Client: My target is the bacterial nucleoid-associated protein CBD38_00230: MADLKNIMAAAQRMQEGIKEAQDKLKQQRVDINVGANAVKLTMQGDYKIENLEIDASARQHPDLTKMIISAVNQGIEKVTDNQKKQILELAKDINMDDVTGGEDSSE

My starting antibody Fv is: VH: EVQLVESGGGLVQPGGSLRLSCAASGFTFVTLSMHWVRQAPGKGLEWVASILWFNGLGYYADSVKGRFTISADTSKNTAYLQMNSLRAEDTAVYYCARLVLGPGGAQFYWGQGTLVTVSS VL: DIQMTQSPSSLSASVGDRVTITCRASQSIRRSLAWYQQKPGKAPKLLIYSATSLDSGVPSRFSGSRSGTDFTLTISSLQPEDFATYYCQQVGLLLTTFGQGTKVEIK

Folding the sequences together gives this model.
């Protein structure tokens, strides 16, 4: 019979590794440009908007509000897609042999 | 003692929706992930979607991306598959499978399957 | 992504025959492979886990072996109840893949 403590510890290590990757991704930034730099937005990985710049030439543009909405929506989509891709790649690298245990060797 | 019970299958028209459920009981070991695997009549096994149990992140086969959503309610030991914009090629028996880390290592436990038929 | 190539797609055999079924992984999966038996109208039944380990209650005529990325299921003396379809599975945390299946038919 396998040692329950060892099984739980292995699962916890795997979960902590994935959580650390998620936390690291929250600190990354994406930059969005709409309308050839008319609206520029920087979004953090936790979806906070760090910066929003509106070019002087765009401040009277009749579609300004639509450009800002587009920039925010593009940012949300890009952050979401980046996080999913990177967590999936991490999960693909986890070999179940490493989780199910092995001998005391360094394999 | 361990059980996985699928429900929610049935007959639906193309473009329709169904929600499958997979209720688990009797599990005492660590669940790593939950999966939906389907088998079209006379065909092999095809992975459809999976969810990481601890954080709820779902992943999908290309054939179902944007149409299917996997989710879980860990307090009820239940996983779900919301299937939208169904097509005839989605006709299959849908199995839920739970990846569990136990005394014999990581292995899948399977439910009995629920039939989804997408037909006019 | 990992591809599992299973062969043959079907075979005919008599009771008492030795049967071998192979799966090849497109890259190393170490021992993260399972073998299943499936009869019509039933869920897959686990035979072998971790490439070579026999599941509880499975007859000893079933065995699994591994050489690099090549995996073999062997039935040493085929019994009437062994006429079924057999699948290999690369066991993954999120992404898991199956071989195409091998139908074992009575000769």
């Amino acid at each position: 019979m396998a040692d329950l403590k060892n099984i739980m510890a292995a699962a916890q290590r795997m979960q902590e590794g994935i959580k650390e990757a998620q936390d690291k991704l929250k600190q990354q930034r994406v930059d969005i440009n709409v309308g050839a730099n008319a609206v520029k937005l920087t979004m953090q990985g936790d979806y906070k908007i760090e910066n929003l710049e509106i070019d002087a030439s765009a401040r009277q543009h009749p579609d300004l509000t639509k450009m800002i909405i587009s920039a925010v929506n593009q940012g949300i989509e890009k952050v979401t897609d980046n996080q999913k891709k990177q967590i999936l790649e991490l999960a693909k690298d986890i070999n179940m042999d490493d989780v199910t245990g092995g001998e005391d060797s360094s394999e | 003692e361990v059980q996985l019970v699928e429900s929610g299958g049935g007959l639906v028209q193309p473009g329709g929706s169904l929600r499958l459920s997979c209720a688990a009981s009797g599990f005492t070991f660590v669940t790593l992930s939950m999966h939906w695997v389907r088998q079209a009549p006379g065909k092999g096994l095809e992975w459809v979607a999976s969810i990481l149990w601890f954080n709820g992140l779902g992943y999908y086969a290309d054939s179902v991306k944007g149409r299917f959503t996997i989710s879980a309610d860990t307090s009820k030991n239940t996983a779900y598959l919301q299937m939208n914009s169904l097509r005839a090629e989605d006709t299959a028996v849908y199995y839920c499978a739970r990846l569990v880390l136990g005394p014999g290592g990581a292995q899948f436990y399977w439910g009995q399957g629920t039939l989804v038929t997408v037909s006019s | 992504d990992i591809q599992m190539t299973q062969s043959p797609s079907s075979l005919s055999a008599s009771v008492g025959d030795r049967v071998t079924i192979t799966c090849r992984a497109s890259q190393s999966i170490r021992r993260s492979l399972a073998w299943y038996q499936q009869k019509p109208g039933k869920a897959p039944k686990l035979l072998i886990y971790s490439a070579t380990s026999l599941d509880s209650g499975v007859p000893s005529r079933f065995s699994g072996s591994r050489s690099g990325t090549d995996f073999t299921l062997t039935i040493s003396s085929l019994q009437p109840e062994d006429f079924a379809t057999y699948y290999c599975q690369q066991v993954g945390l999120l992404l898991t893949t199956f071989g195409q299946g091998t139908k074992v038919e009575i000769k």

How does it sit?

Consultant: All structures and binding effects here are computed, with no experimental measurements behind them. Numbering is sequential along each chain; H: and L: mark the antibody's heavy and light chains, and target residues have no prefix.

The heavy loops lie against target helices. H:F29 meets L4, H:V30 meets A11, and H:L101 sits among I7, A11, V99 and T100. H:F54 covers Q15 and I18, H:N55 hydrogen-bonds to Q22, and H:L57 and H:Y59 rest on I87 and L88. L:L93, L:L94 and L:L95 contact M14, A91 and L88 respectively, while L:I29 through L:S32 make polar contacts with N95, D97 and D98. This is our initial reference.

Client: What about V to D at position H:30 with G to S at position H:105?

Consultant: That design ranks worse. H:V30 lies against A11 and H:G105 grazes T100, but the variant cannot be placed reliably. A charge beside a nonpolar alanine may be costly, though either replacement could be responsible.

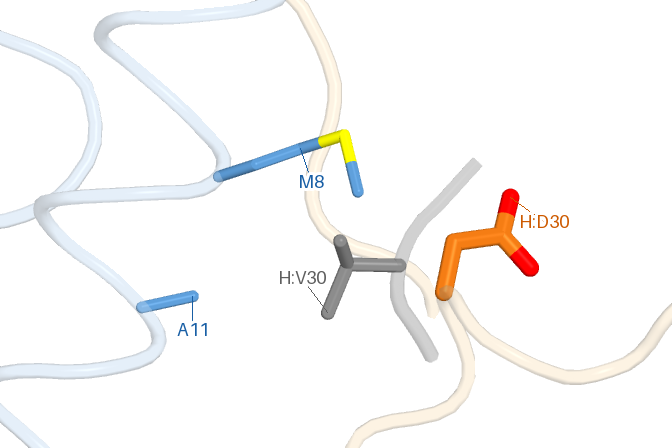
V to D at position H:30, with the old side chain gray, the new one orange, and target M8 and A11 blue. These views use one predicted model apiece and draw its polar contacts as dashes; the text counts only contacts that most of the models share.

Client: And S to W at position L:32 with L to F at position L:94?

Consultant: A large predicted loss. The serine hydrogen-bonds to N95 and D97, and the leucine touches A91. The new contacts are uncertain, but tryptophan removes a small hydroxyl group from a polar site, and either ring might crowd the interface.

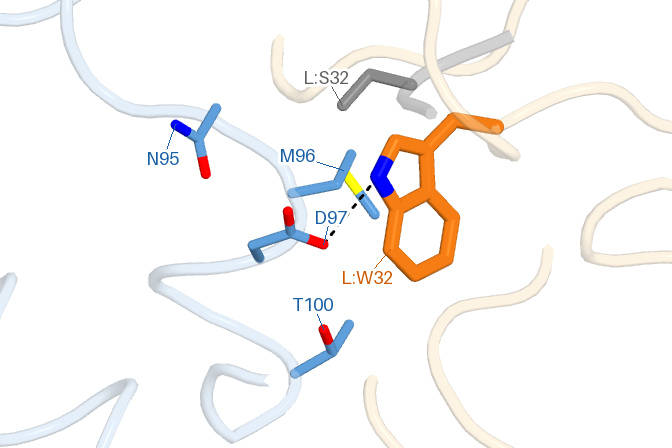
S to W at position L:32, with target N95, M96, D97 and T100.

Client: How about F to S at position H:29 with F to Y at position H:54?

Consultant: It is predicted to bind more weakly. H:F29 covers L4, and H:F54 covers Q15 and I18. With no dependable structure, I can only infer that serine gives up nonpolar surface or that tyrosine's hydroxyl fits poorly.

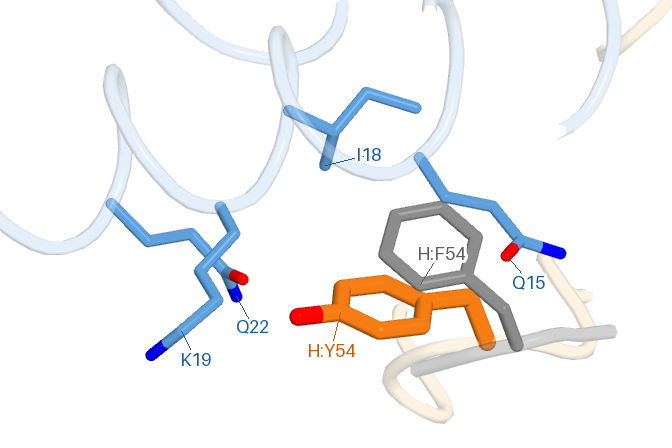
F to Y at position H:54, with target Q15, I18, K19 and Q22.

Client: A to G at position H:106 with L to F at position L:93?

Consultant: The pair is predicted to be deleterious. H:A106 brushes M96 and T100, while L:L93 rests on M14. Glycine could loosen its loop, or phenylalanine could be too bulky, but the variant's placement is unresolved.

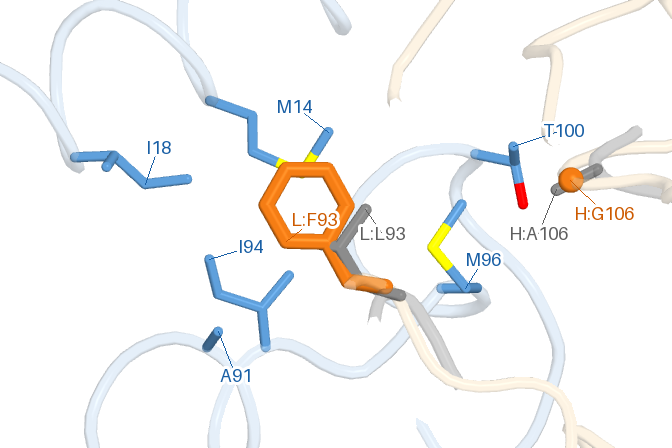
L to F at position L:93 and A to G at position H:106, with target M14, M96 and T100.

Client: What does L to I at position L:94 do?

Consultant: It ranks better and becomes the reference. Leucine contacts only A91, whereas isoleucine also reaches I87 and L88. Branching closer to the backbone seems to suit this hydrophobic helix face.

Elsewhere, H:F29 gains I7, H:L32 gains M14, and the H:G58 backbone hydrogen-bonds to K84. In exchange, L:I29 and L:S32 lose their hydrogen bonds to N95, and L:R30 loses its salt bridge to D97.

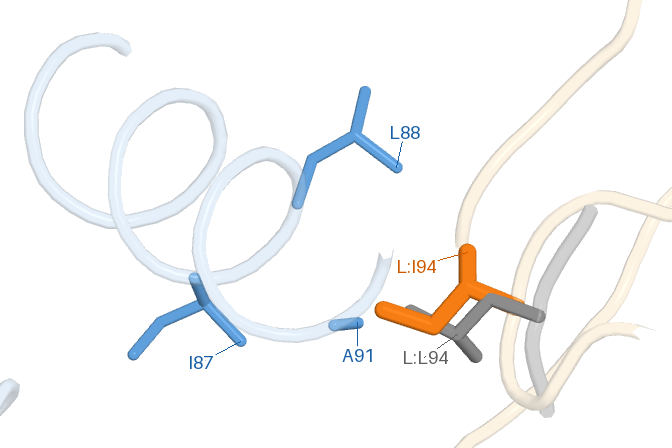
L to I at position L:94, with target I87, L88 and A91.

Client: And R to Q at position L:30?

Consultant: It ranks far worse. In this reference the arginine only skims N95 and D97, so direct contacts don't explain the size of the drop, and the variant has no trustworthy pose. Positive charge may matter near this acidic stretch, and glutamine has none.

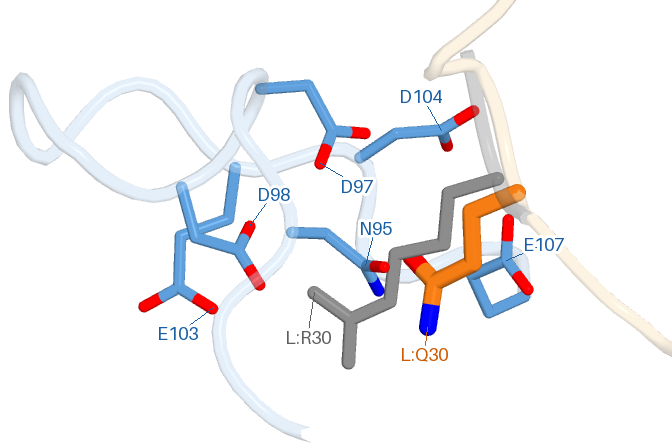
R to Q at position L:30, with target N95, D97, D98 and E103.

Client: What about R to L at position L:31?

Consultant: That is predicted to be severely damaging. The arginine forms salt bridges with D97 and D104, lies against D97 and hydrogen-bonds to it through its own backbone. Leucine's contacts are unknown, but it cannot form salt bridges, which probably contributes.

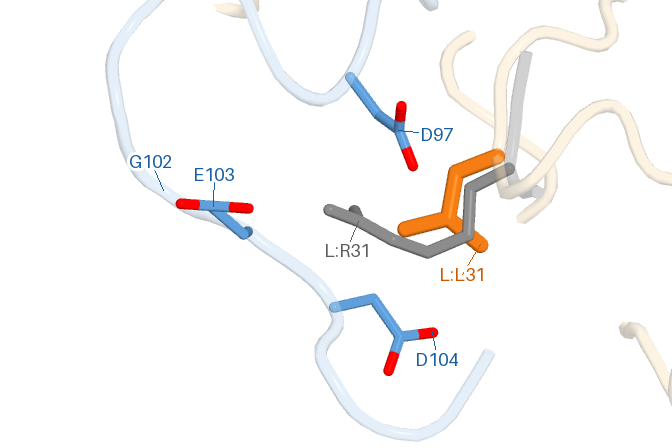
R to L at position L:31, with target D97, G102, E103 and D104.

Client: F to W at position H:54 together with R to Y at position L:30?

Consultant: This design is predicted to bind much more weakly. No reliable arrangement emerges to compare with H:F54 on Q15 and I18, or L:R30 near N95 and D97. Losing the charge again could be enough, so tryptophan's own effect stays unknown.

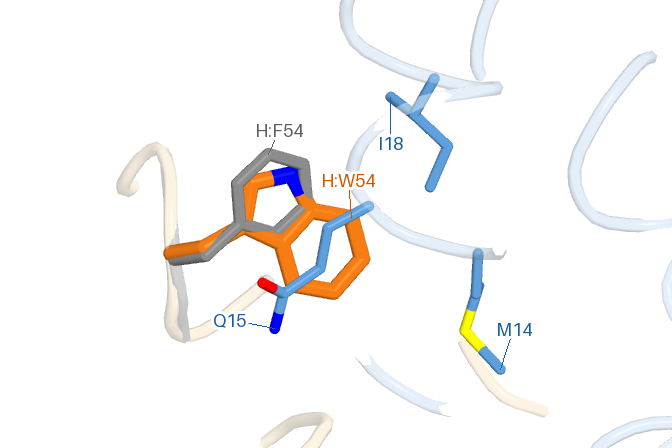
F to W at position H:54, with target M14, Q15 and I18.

Client: And R to G at position L:30?

Consultant: Another large predicted loss. Glycine removes the side chain bordering N95 and D97, and the binding geometry becomes uncertain. Since glutamine and glycine differ so much in size, the missing charge is a plausible common cause.

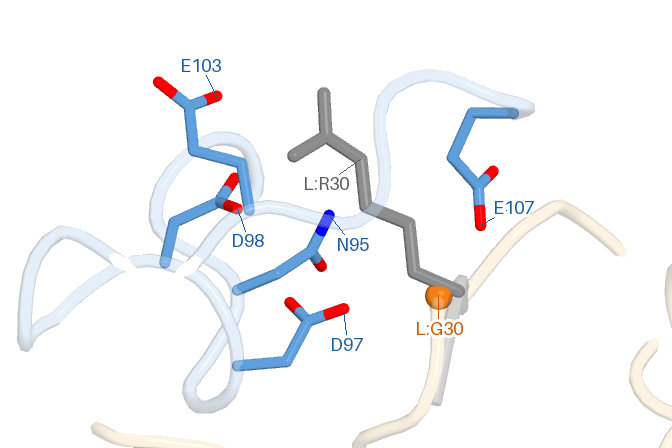
R to G at position L:30, with target N95, D97, D98 and E103.

Client: How does L to D at position H:57 fare with V to L at position L:91?

Consultant: It is a predicted gain and our new reference. H:57 trades nonpolar contact with I87 for a hydrogen bond to Q22, whose amide can donate to aspartate. L:91 just brushes M96 either way.

H:L52 now meets I18, H:Y59 meets I87 and L:I2 meets K92, while H:Y59 loses a hydrogen bond to the K84 backbone and L:L95 leaves L88. Neither replacement can take the credit alone.

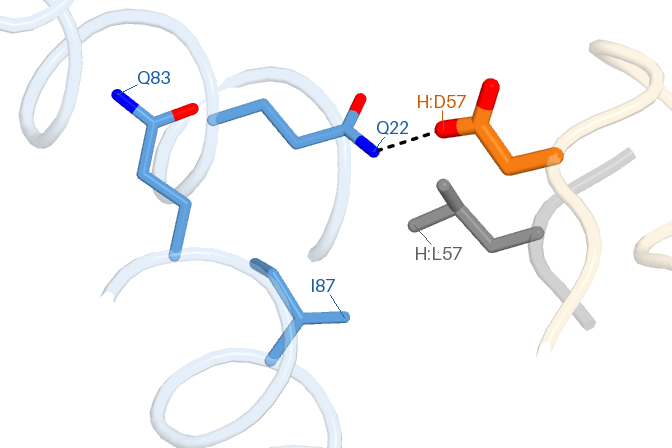
L to D at position H:57, with target Q22, Q83 and I87.

Client: What about D to L at position H:57 with L to A at position H:101?

Consultant: It is predicted to bind more tightly, and both replacements enter the reference. The restored H:L57 gives up Q22 and returns to I87. H:L101 presses against I7, A10, A11 and M14, whereas alanine only grazes I7, M8 and A11.

The pose shifts: H:F54 gains K19, and H:N55 lies against Q22 and hydrogen-bonds to it. Contacts from H:F29 to I7, H:L52 to I18 and H:Y59 to I87 disappear. The smaller side chain may let the antibody settle differently, though its effect isn't isolated.

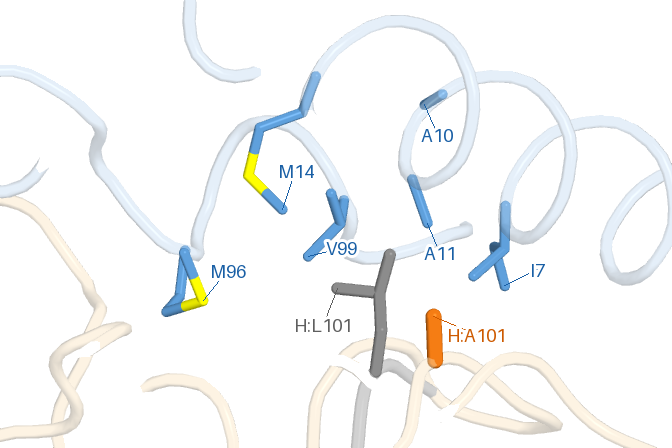
L to A at position H:101, with target I7, A10, A11 and M14.

Client: D to Q at position L:55 with L to V at position L:91?

Consultant: The pair is predicted to be neutral, so the reference stays. Neither residue at L:55 holds a lasting target contact. Valine sits more fully against M96 than leucine does, and L:R66 reaches E107, without an evident net benefit.

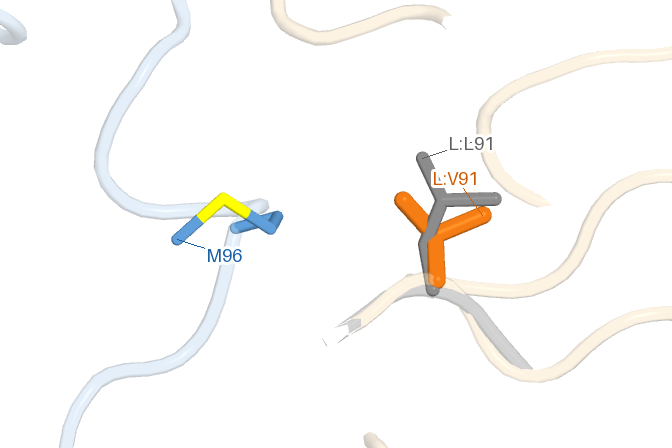
L to V at position L:91, with target M96.

Client: And L to W at position L:91 with G to F at position L:92?

Consultant: That design ranks far worse. Both reference residues lightly touch M96, and the variant cannot be positioned with confidence. Light contact need not mean spare room: adjacent aromatic rings may overfill the site, or the loop may need glycine's flexibility.

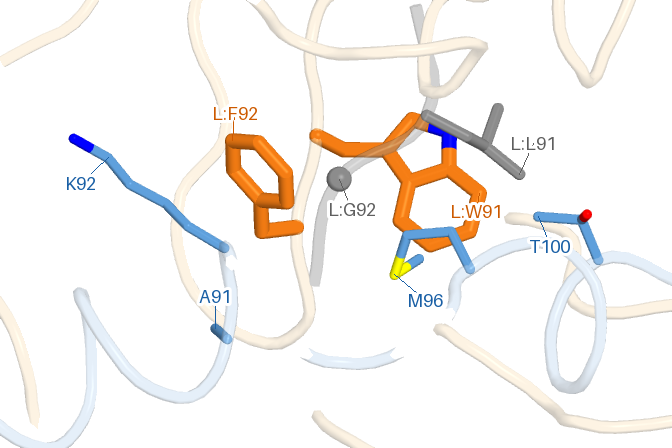
L to W at position L:91 and G to F at position L:92, with target A91, K92, M96 and T100.

Client: What about S to N at position L:53?

Consultant: It is predicted to be tolerated, ranking about level, and isn't kept. Neither polar side chain engages the target steadily, which probably explains the indifference.

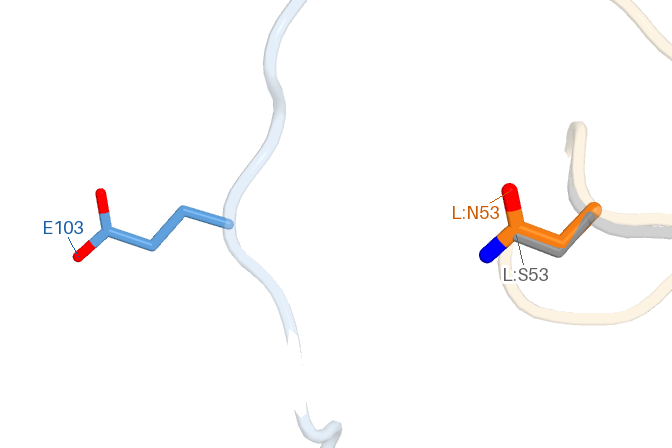
S to N at position L:53, with target E103.

Client: And L to V at position L:91 alone?

Consultant: It ranks about the same, leaving the reference unchanged. Valine firms up leucine's glancing contact with M96, and L:L93 also reaches that methionine. Extra contacts do not necessarily improve predicted binding.

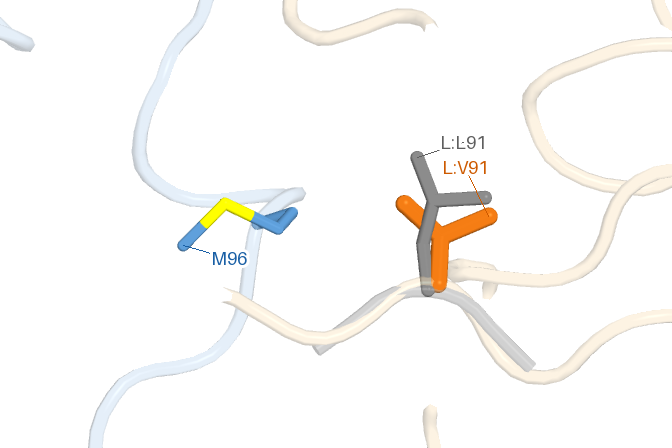
L to V at position L:91, beside target M96.

Client: What if S to N at position L:53 accompanies L to V at position L:91?

Consultant: Together they are predicted to be neutral, and neither is carried forward. L:53 still lacks a stable contact, while L:V91 and L:L93 rest on M96, matching the separate designs.

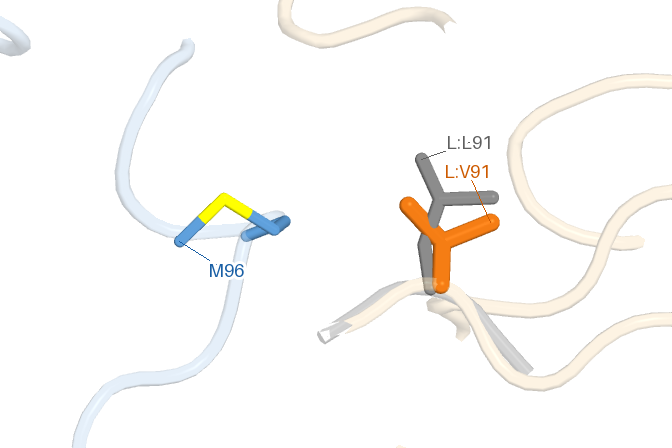
L to V at position L:91, shown with target M96.

Client: How about Q to L at position H:107 with L to V at position L:91?

Consultant: That is a predicted loss. L:V91 and L:L93 again meet M96, and H:107 has no persistent target contact before or after. Because the valine alone is neutral, the H:107 replacement is the likely cause, though the interface contacts don't show why.

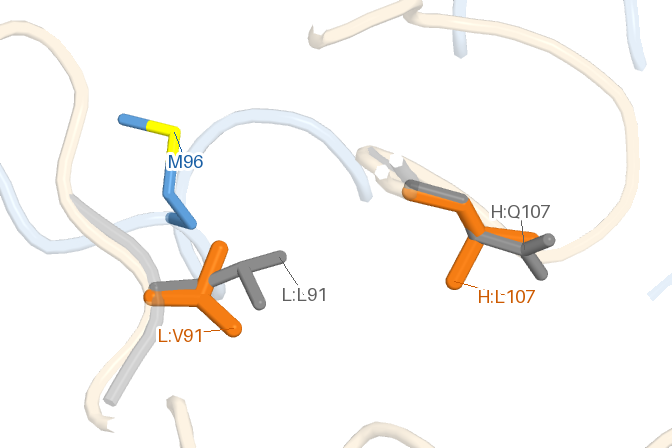
L to V at position L:91 and Q to L at position H:107, with target M96.

Client: Which design is best overall?

Consultant: The one carrying L to A at position H:101, V to L at position L:91 and L to I at position L:94, with H:57 back at its original leucine. It ranks far better than the start, and its predicted interface is moderately confident.

Its sequence is: VH: EVQLVESGGGLVQPGGSLRLSCAASGFTFVTLSMHWVRQAPGKGLEWVASILWFNGLGYYADSVKGRFTISADTSKNTAYLQMNSLRAEDTAVYYCARLVAGPGGAQFYWGQGTLVTVSS VL: DIQMTQSPSSLSASVGDRVTITCRASQSIRRSLAWYQQKPGKAPKLLIYSATSLDSGVPSRFSGSRSGTDFTLTISSLQPEDFATYYCQQLGLILTTFGQGTKVEIK

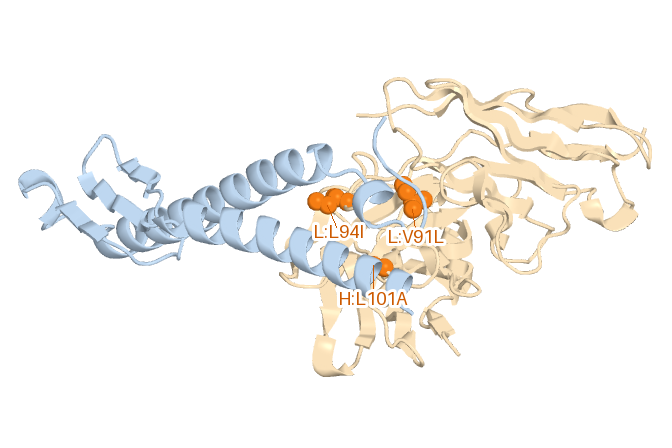
The whole final complex, with the target pale blue, the binder pale orange and side chains that differ from the start as orange spheres.

Client: So what does this target want from a binder?

Consultant: The predictions favor positive charge facing its acidic stretch. Keep arginine at L:30, which pairs with D97 and D98 in the final model, and at L:31; replacing either alone brings a large predicted loss. Beside them, the small, polar L:S32 hydrogen-bonds to N95 and D97.

Against the helices, they favor well-fitted nonpolar side chains. Isoleucine at L:94, on L88 and A91, has the clearest support. The best model also places H:F29 on L4, H:V30 on M8 and A11, L:L93 on M14, H:F54 on Q15, I18 and K19, and H:Y59 on K84 and L88, with H:N55 hydrogen-bonding to Q22. A small alanine at H:101 is favored together with leucine at H:57, and L:91 accepts valine or leucine.

Avoid leucine at H:107, and be wary of aspartate at H:30 or aromatic rings at L:32 and L:91 through L:94, remembering that those replacements appear only in paired designs.